User: A histidine on a helix, flanked by hydrophobic residues and arginines, marks this site on a cyclic nucleotide-binding domain-containing protein from Rhodospirillales.

The target is: MMGSEKSTAEKIADELLRASSNEDEQRASGPEQSEKHPFPKKVFEANQKIFDENDVADTAYILSSGAVDIRIGTLGDTPRLLTTIKVGDVFGELALLEERSHNAAAITTERSEVLEIPRKEFLNRLGASDLVMKTVVVHLSRRLSETTIELEELRKARWDG

The starting minibinder is: MPIADMTPDQRLARFDRRFGAEARRALAELRRRGAAPLDVAFAKGIFRGVKLELRLELEEALS

In silico complex, binder last:
Amino acid sequence: MMGSEKSTAEKIADELLRASSNEDEQRASGPEQSEKHPFPKKVFEANQKIFDENDVADTAYILSSGAVDIRIGTLGDTPRLLTTIKVGDVFGELALLEERSHNAAAITTERSEVLEIPRKEFLNRLGASDLVMKTVVVHLSRRLSETTIELEELRKARWDG
Amino acid sequence: MPIADMTPDQRLARFDRRFGAEARRALAELRRRGAAPLDVAFAKGIFRGVKLELRLELEEALS
Repeated sequence: MMGSEKSTAEKIADELLRASSNEDEQRASGPEQSEKHPFPKKVFEANQKIFDENDVADTAYILSSGAVDIRIGTLGDTPRLLTTIKVGDVFGELALLEERSHNAAAITTERSEVLEIPRKEFLNRLGASDLVMKTVVVHLSRRLSETTIELEELRKARWDG
Repeated sequence: MPIADMTPDQRLARFDRRFGAEARRALAELRRRGAAPLDVAFAKGIFRGVKLELRLELEEALS
């Protein structure tokens, strides 16, 4: 990777700053890149839970540095890793969309920094973007239809055999 | 290979490939149409969350 290309999280933070402030026309070219953004930053040490299964979901997160695992079964004796969150990824948002508690834990694997996106801000931003919503719905419905057919076939085979 | 002849691992790999390809197409479409980086990140997160839930259902049905 060539030199000092901005990370995805930095690009997102820059966009949020531009949208929230019209008076920062002066150079913000310093190494800090802008401390002012609309979302609070929070630091977690390694092996800390950002949220756990069954926690109330009132915040989504953007990983700005570090690494986070998504795990299930953390309340039992055999937790399972589902995926790893990369810098620039949004996580914890599905529970907000589905209006339910978190169904997985987010656990840091190293010292990490996250941006906190309050539920209201997340939903307002998502609802204001017809392009995002239409695109997501069309592409998800294609995968949902295919997977539903496969699940029905598998369940019938189990029933018959 | 017909899907009926696939092992559970082959079916899961097929699901991962097809879901992943669709998600990448969606994200590319968003970028091409000028979606802001945060909106692309939101979409990526939604695809990941839905994939994980569907994959767990498929795994259960295959077990």

How do they fit together?

Expert: That histidine, the target's H139, meets both main binder helices. Binder helix 1 runs alongside it, while helix 2 reaches across hydrophobic patches and strands. Every structure and change in binding here is computed, not measured. Substitutions are always in the binder, and each variant is compared with the reference, the best design so far.

User: What do D39->S and G45->S do?

Expert: They are predicted to impair binding. Binder S39 loses the aspartate's salt bridge to target R125. S45 gains hydrogen bonds to target E93 and the V90 backbone, while binder I46 loses its backbone bond to E93. The missing charge pair may outweigh the gains, but neither substitution is isolated.

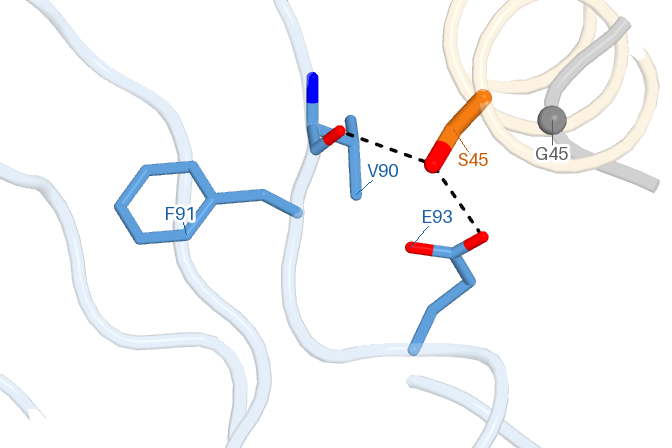
G45->S beside target V90, F91 and E93, with the old side chain gray, the new one orange and target residues blue. In every panel, a dashed line is a polar contact in that particular model; the discussion ignores those that don't recur across predictions.

User: And A26->E with L56->I?

Expert: That variant is expected to be a much weaker binder. Binder E26 adds a salt bridge to target R142, but nearby E22 loses its hydrogen bond to target H139, perhaps because the acids crowd each other. I56 keeps the leucine's target partners, I72 and L82, though its branching may suit them less.

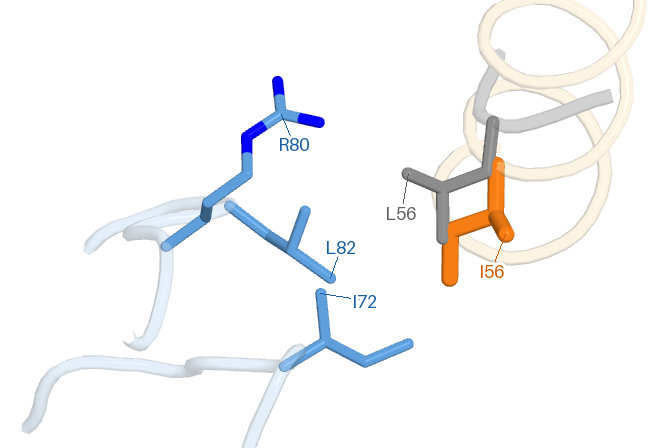
L56->I beside target I72, R80 and L82.

User: How about A41->M, L52->Y and L62->A?

Expert: The calculation strongly disfavors them and yields no reliable pose. In the reference, binder A41 grazes target G88 and V90, L52 rests on target L82 and T83, and L62 on target L154. Crowding at the first two or lost coverage at the third is plausible, but unconfirmed.

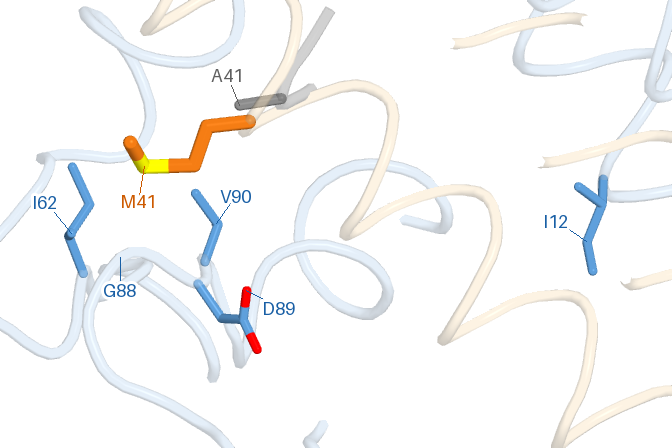
A41->M near target I12, I62, G88, D89 and V90.

User: What happens with F19->L and L62->F?

Expert: The result is a poorer predicted binder. Binder L19 loses the ring's contact with target R143, and F62 leaves target L154, only brushing R158. Salt bridges from binder R11 to target E150 and binder R18 to target E146 also go, suggesting that helix 1 loosens.

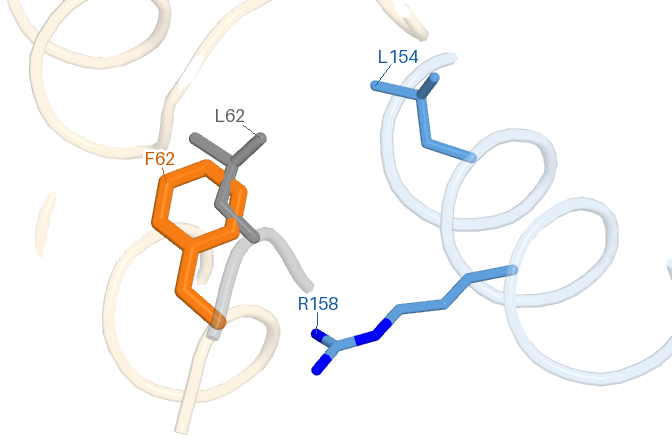
L62->F beside target L154 and R158.

User: What about A35->Y and E59->Y?

Expert: They are predicted to impair binding severely, and the binder's placement becomes uncertain. Binder A35 sits in a loop at the edge of target L131, where tyrosine may be too large. Replacing E59 removes the acid that pairs with target R80. Either could be responsible.

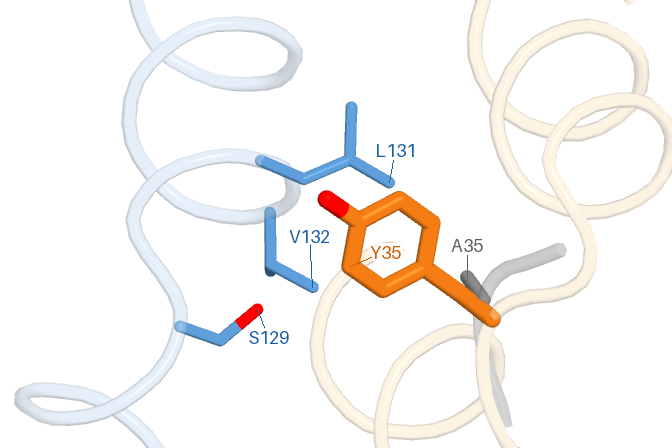
A35->Y near target S129, L131 and V132, with the variant laid onto the earlier design's pose.

User: And E29->V with L38->Q?

Expert: This is a far poorer predicted binder, without a dependable pose. Valine cannot keep binder E29's hydrogen bond to target H139. Glutamine puts a polar amide where binder L38 lies against target L16 and R125, which may weaken a hydrophobic anchor.

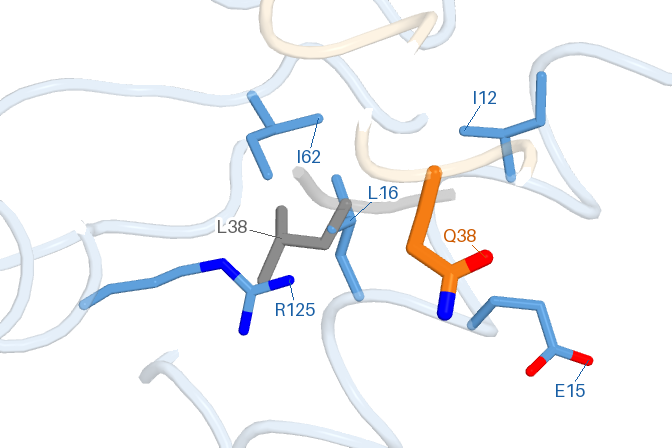
L38->Q near target I12, E15, L16, I62 and R125.

User: How do A35->V, F42->I and L52->I fare?

Expert: They are predicted to improve binding, and this variant becomes the reference. Binder V35, in the loop, settles against target L131, which alanine only skims. I42 keeps target F122 but gives up the ring's contacts with V90, I117 and R125, while I52 retains target L82 and T83. Binder E29 loses its bond to H139. A snugger loop may help, though the credit cannot be divided.

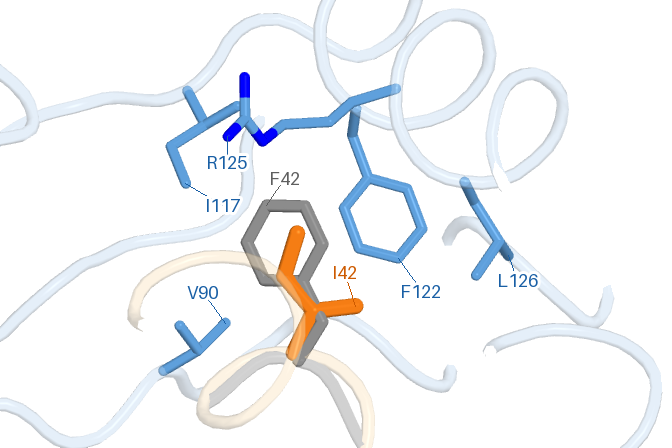
F42->I among target V90, I117, F122, R125 and L126.

User: What do M6->L and L56->A do?

Expert: A much weaker binder is expected. Binder position 6 has no lasting target contact either way, whereas A56 no longer reaches target I72 and L82. Uncovering that hydrophobic strand surface is the likelier cause.

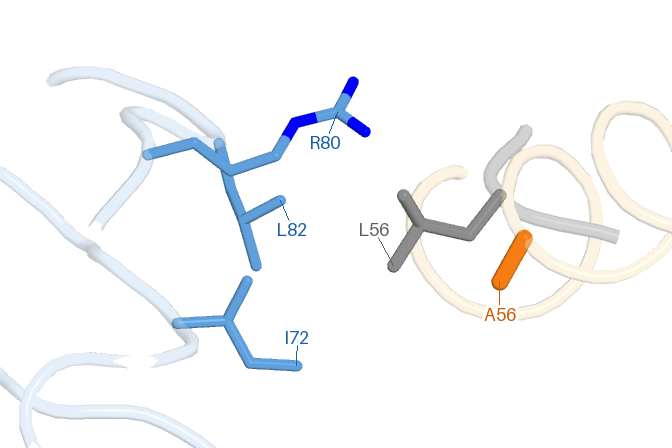
L56->A beside target I72, R80 and L82.

User: And L38->F with A41->V?

Expert: The pair is strongly disfavored by the calculation. Binder F38 still meets target L16 and R125, V41 sits more firmly on target V90, and binder D39 gains a hydrogen bond to target S129. These contacts do not explain the result, though the added bulk might cause strain.

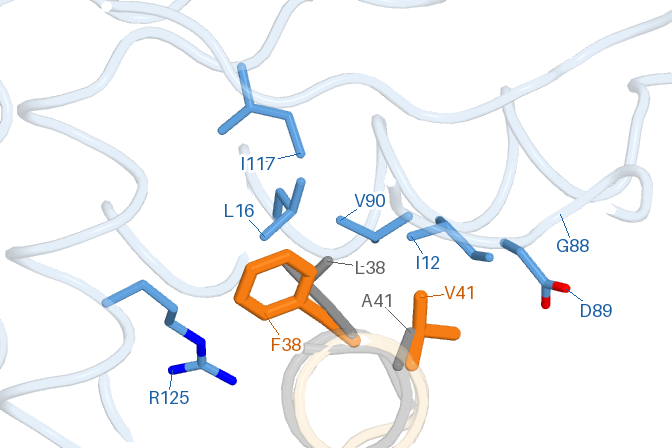
L38->F and A41->V near target I12, L16, G88, D89, V90, I117 and R125.

User: What about K44->T and E53->V?

Expert: They are predicted to impair binding. Binder T44 loses the lysine's salt bridge to target D89. V53 escapes the like charge of target E98, but forfeits a salt bridge to R100 and a hydrogen bond to N103, merely grazing L94. The lost polar pairings probably outweigh that relief.

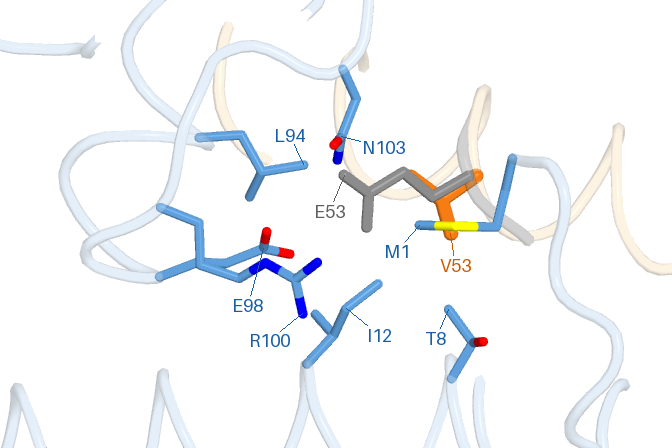
E53->V with target M1, T8, I12, L94, E98, R100 and N103.

User: Suppose E53->V comes with L38->R and L54->S?

Expert: That gives a far poorer predicted binder. Binder R38 leaves target L16 and R125 for the target's F39 and I62, and S54 leaves target R143 and T147. V53 again lacks the glutamate's polar partners and now meets target T8 and L94. The new neighbors suggest a rearranged interface once both leucines turn polar.

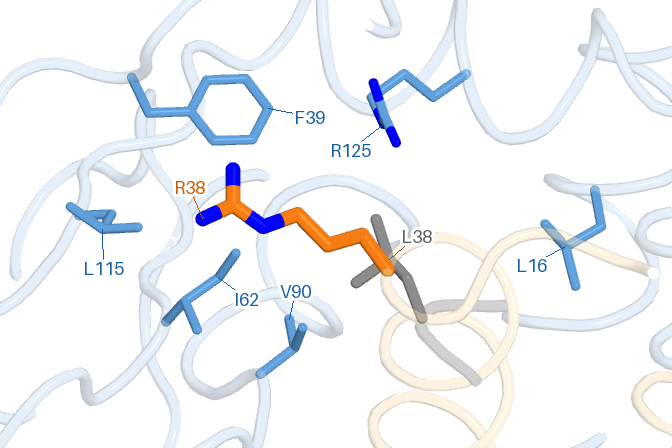
L38->R with target L16, F39, I62, V90, L115 and R125.

User: How about R25->E with G45->S?

Expert: The calculation favors this pair, making it the new reference. Binder E25 reaches target H139, where the arginine has no stable contact, and an acid may better suit the nearby target arginines. S45 fills space against target V90 and E93, although binder I46 loses its backbone bond to E93. Since S45 also appears in the disfavored D39->S variant, its accompanying substitution or background seems to matter.

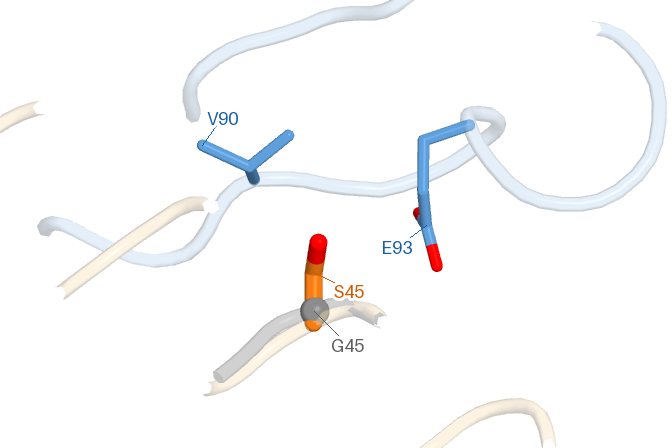
G45->S beside target V90 and E93.

User: And I3->L with G49->S?

Expert: Predicted binding is essentially unchanged, so the reference stays. Binder L3 touches target E150 just as isoleucine does. S49 adds a hydrogen bond to target E93 and closer contact with L94, without a net gain in this pairing.

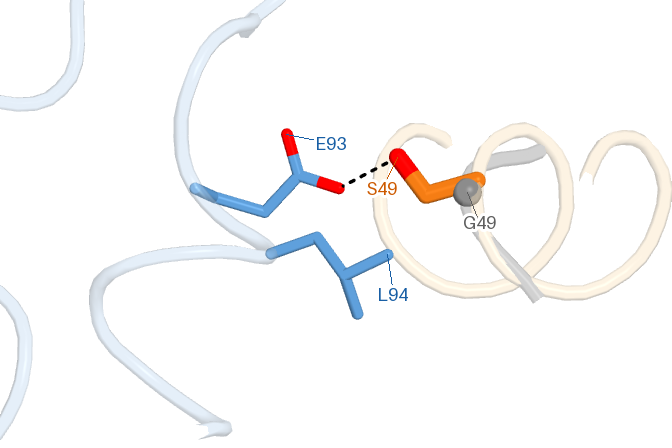
G49->S beside target E93 and L94.

User: What do L54->F and A61->I do?

Expert: They are expected to make a much weaker binder. Binder F54 adds target L144 to its T147 contact. I61 adds target L151 to L154 but loses the backbone hydrogen bond to R158, and binder L58 leaves target E150. The larger side chains may push helix 2 out of position.

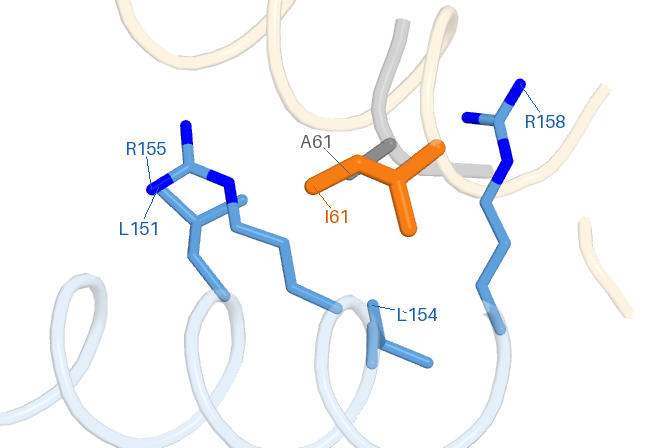
A61->I beside target L151, L154, R155 and R158.

User: What about D39->E and L58->I?

Expert: This variant is a poorer predicted binder. Binder E39 keeps the salt bridge to target R125 but lies less closely against it. I58 trades target E150 and L151 for T147, and binder I3 also loses E150. Preserving charge and hydrophobicity apparently does not ensure the same fit.

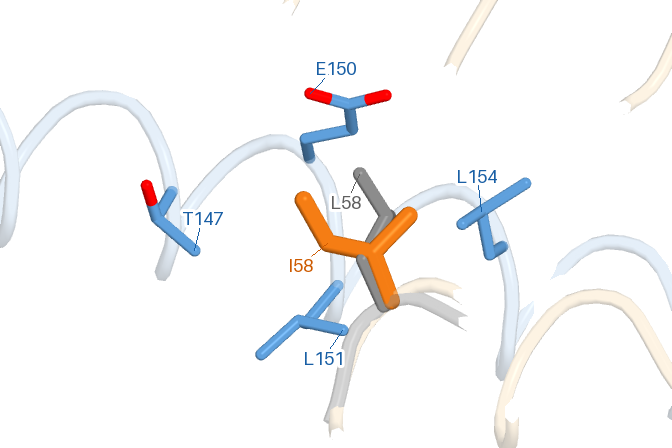
L58->I beside target T147, E150, L151 and L154.

User: And R32->A with G49->S?

Expert: Together they are predicted to improve binding and are carried into the reference. Binder S49 again hydrogen-bonds to target E93 and lies against L94. Position 32 has no persistent target contact before or after, so contacts do not explain why this pairing beats the one with I3->L. Alanine may steady helix 1 or reduce charge repulsion.

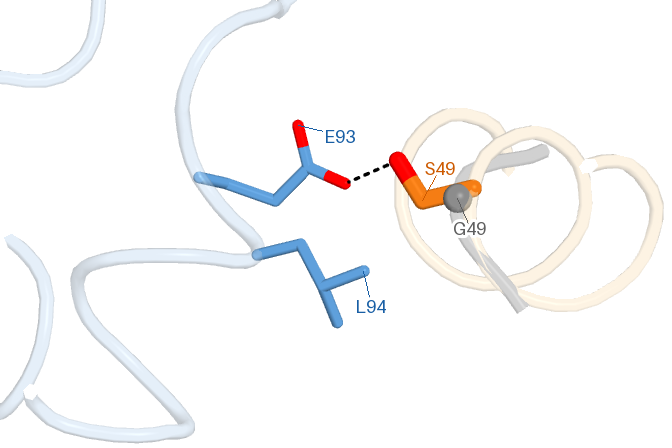
G49->S next to target E93 and L94.

User: How do E29->Y and I42->L fare?

Expert: The calculation rates them about level with the reference, which stays. Binder Y29 exchanges a hydrogen bond to target H139, present again in this reference, for contact with target L131. L42 keeps target F122 and adds V90 and R125. The changes may offset each other, or both may be neutral.

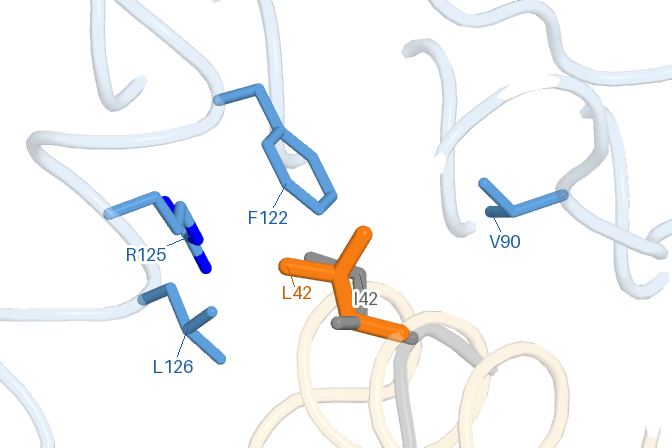
I42->L among target V90, F122, R125 and L126.

User: Which design is best overall?

Expert: The one carrying R25->E, R32->A, A35->V, F42->I, G45->S, G49->S and L52->I. It is expected to be a much stronger binder than the start, and its modelled interface is confident.

Its sequence is: MPIADMTPDQRLARFDRRFGAEAREALAELRARGVAPLDVAIAKSIFRSVKIELRLELEEALS

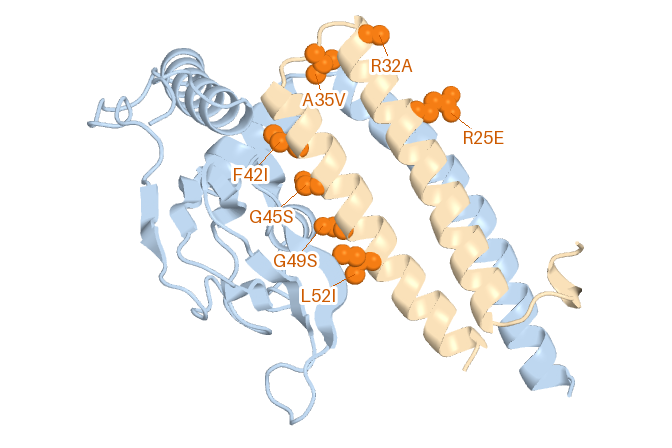
The whole final complex, target pale blue and binder pale orange, with side chains that differ from the start as orange spheres.

User: What does this target want from a binder?

Expert: The predictions favor fitted hydrophobic side chains bordered by complementary charges, although grouped substitutions leave individual effects uncertain. They favor leucine at binder 38 against target L16, at 54 against L144 and T147, at 56 against I72 and L82, and at 58 against L151. Binder V35 suits target L131, isoleucine or leucine at 42 suits F122, and I52 suits L82. Binder F19 on target R143, and the unvaried F47 and I46 against L140 and L126, also carry the modelled interface.

Among polar contacts, the favored design places binder E22 and E25 by target H139, D39 by R125, K44 by D89, E53 by N103 and E59 by R80, with small serines at 45 and 49 beside target E93.

The predictions argue against variants that strip those charges, shorten binder L56, make L38 or L54 polar, or add bulk at binder 38, 41, 54 and 61. Extra contacts alone do not ensure better predicted binding.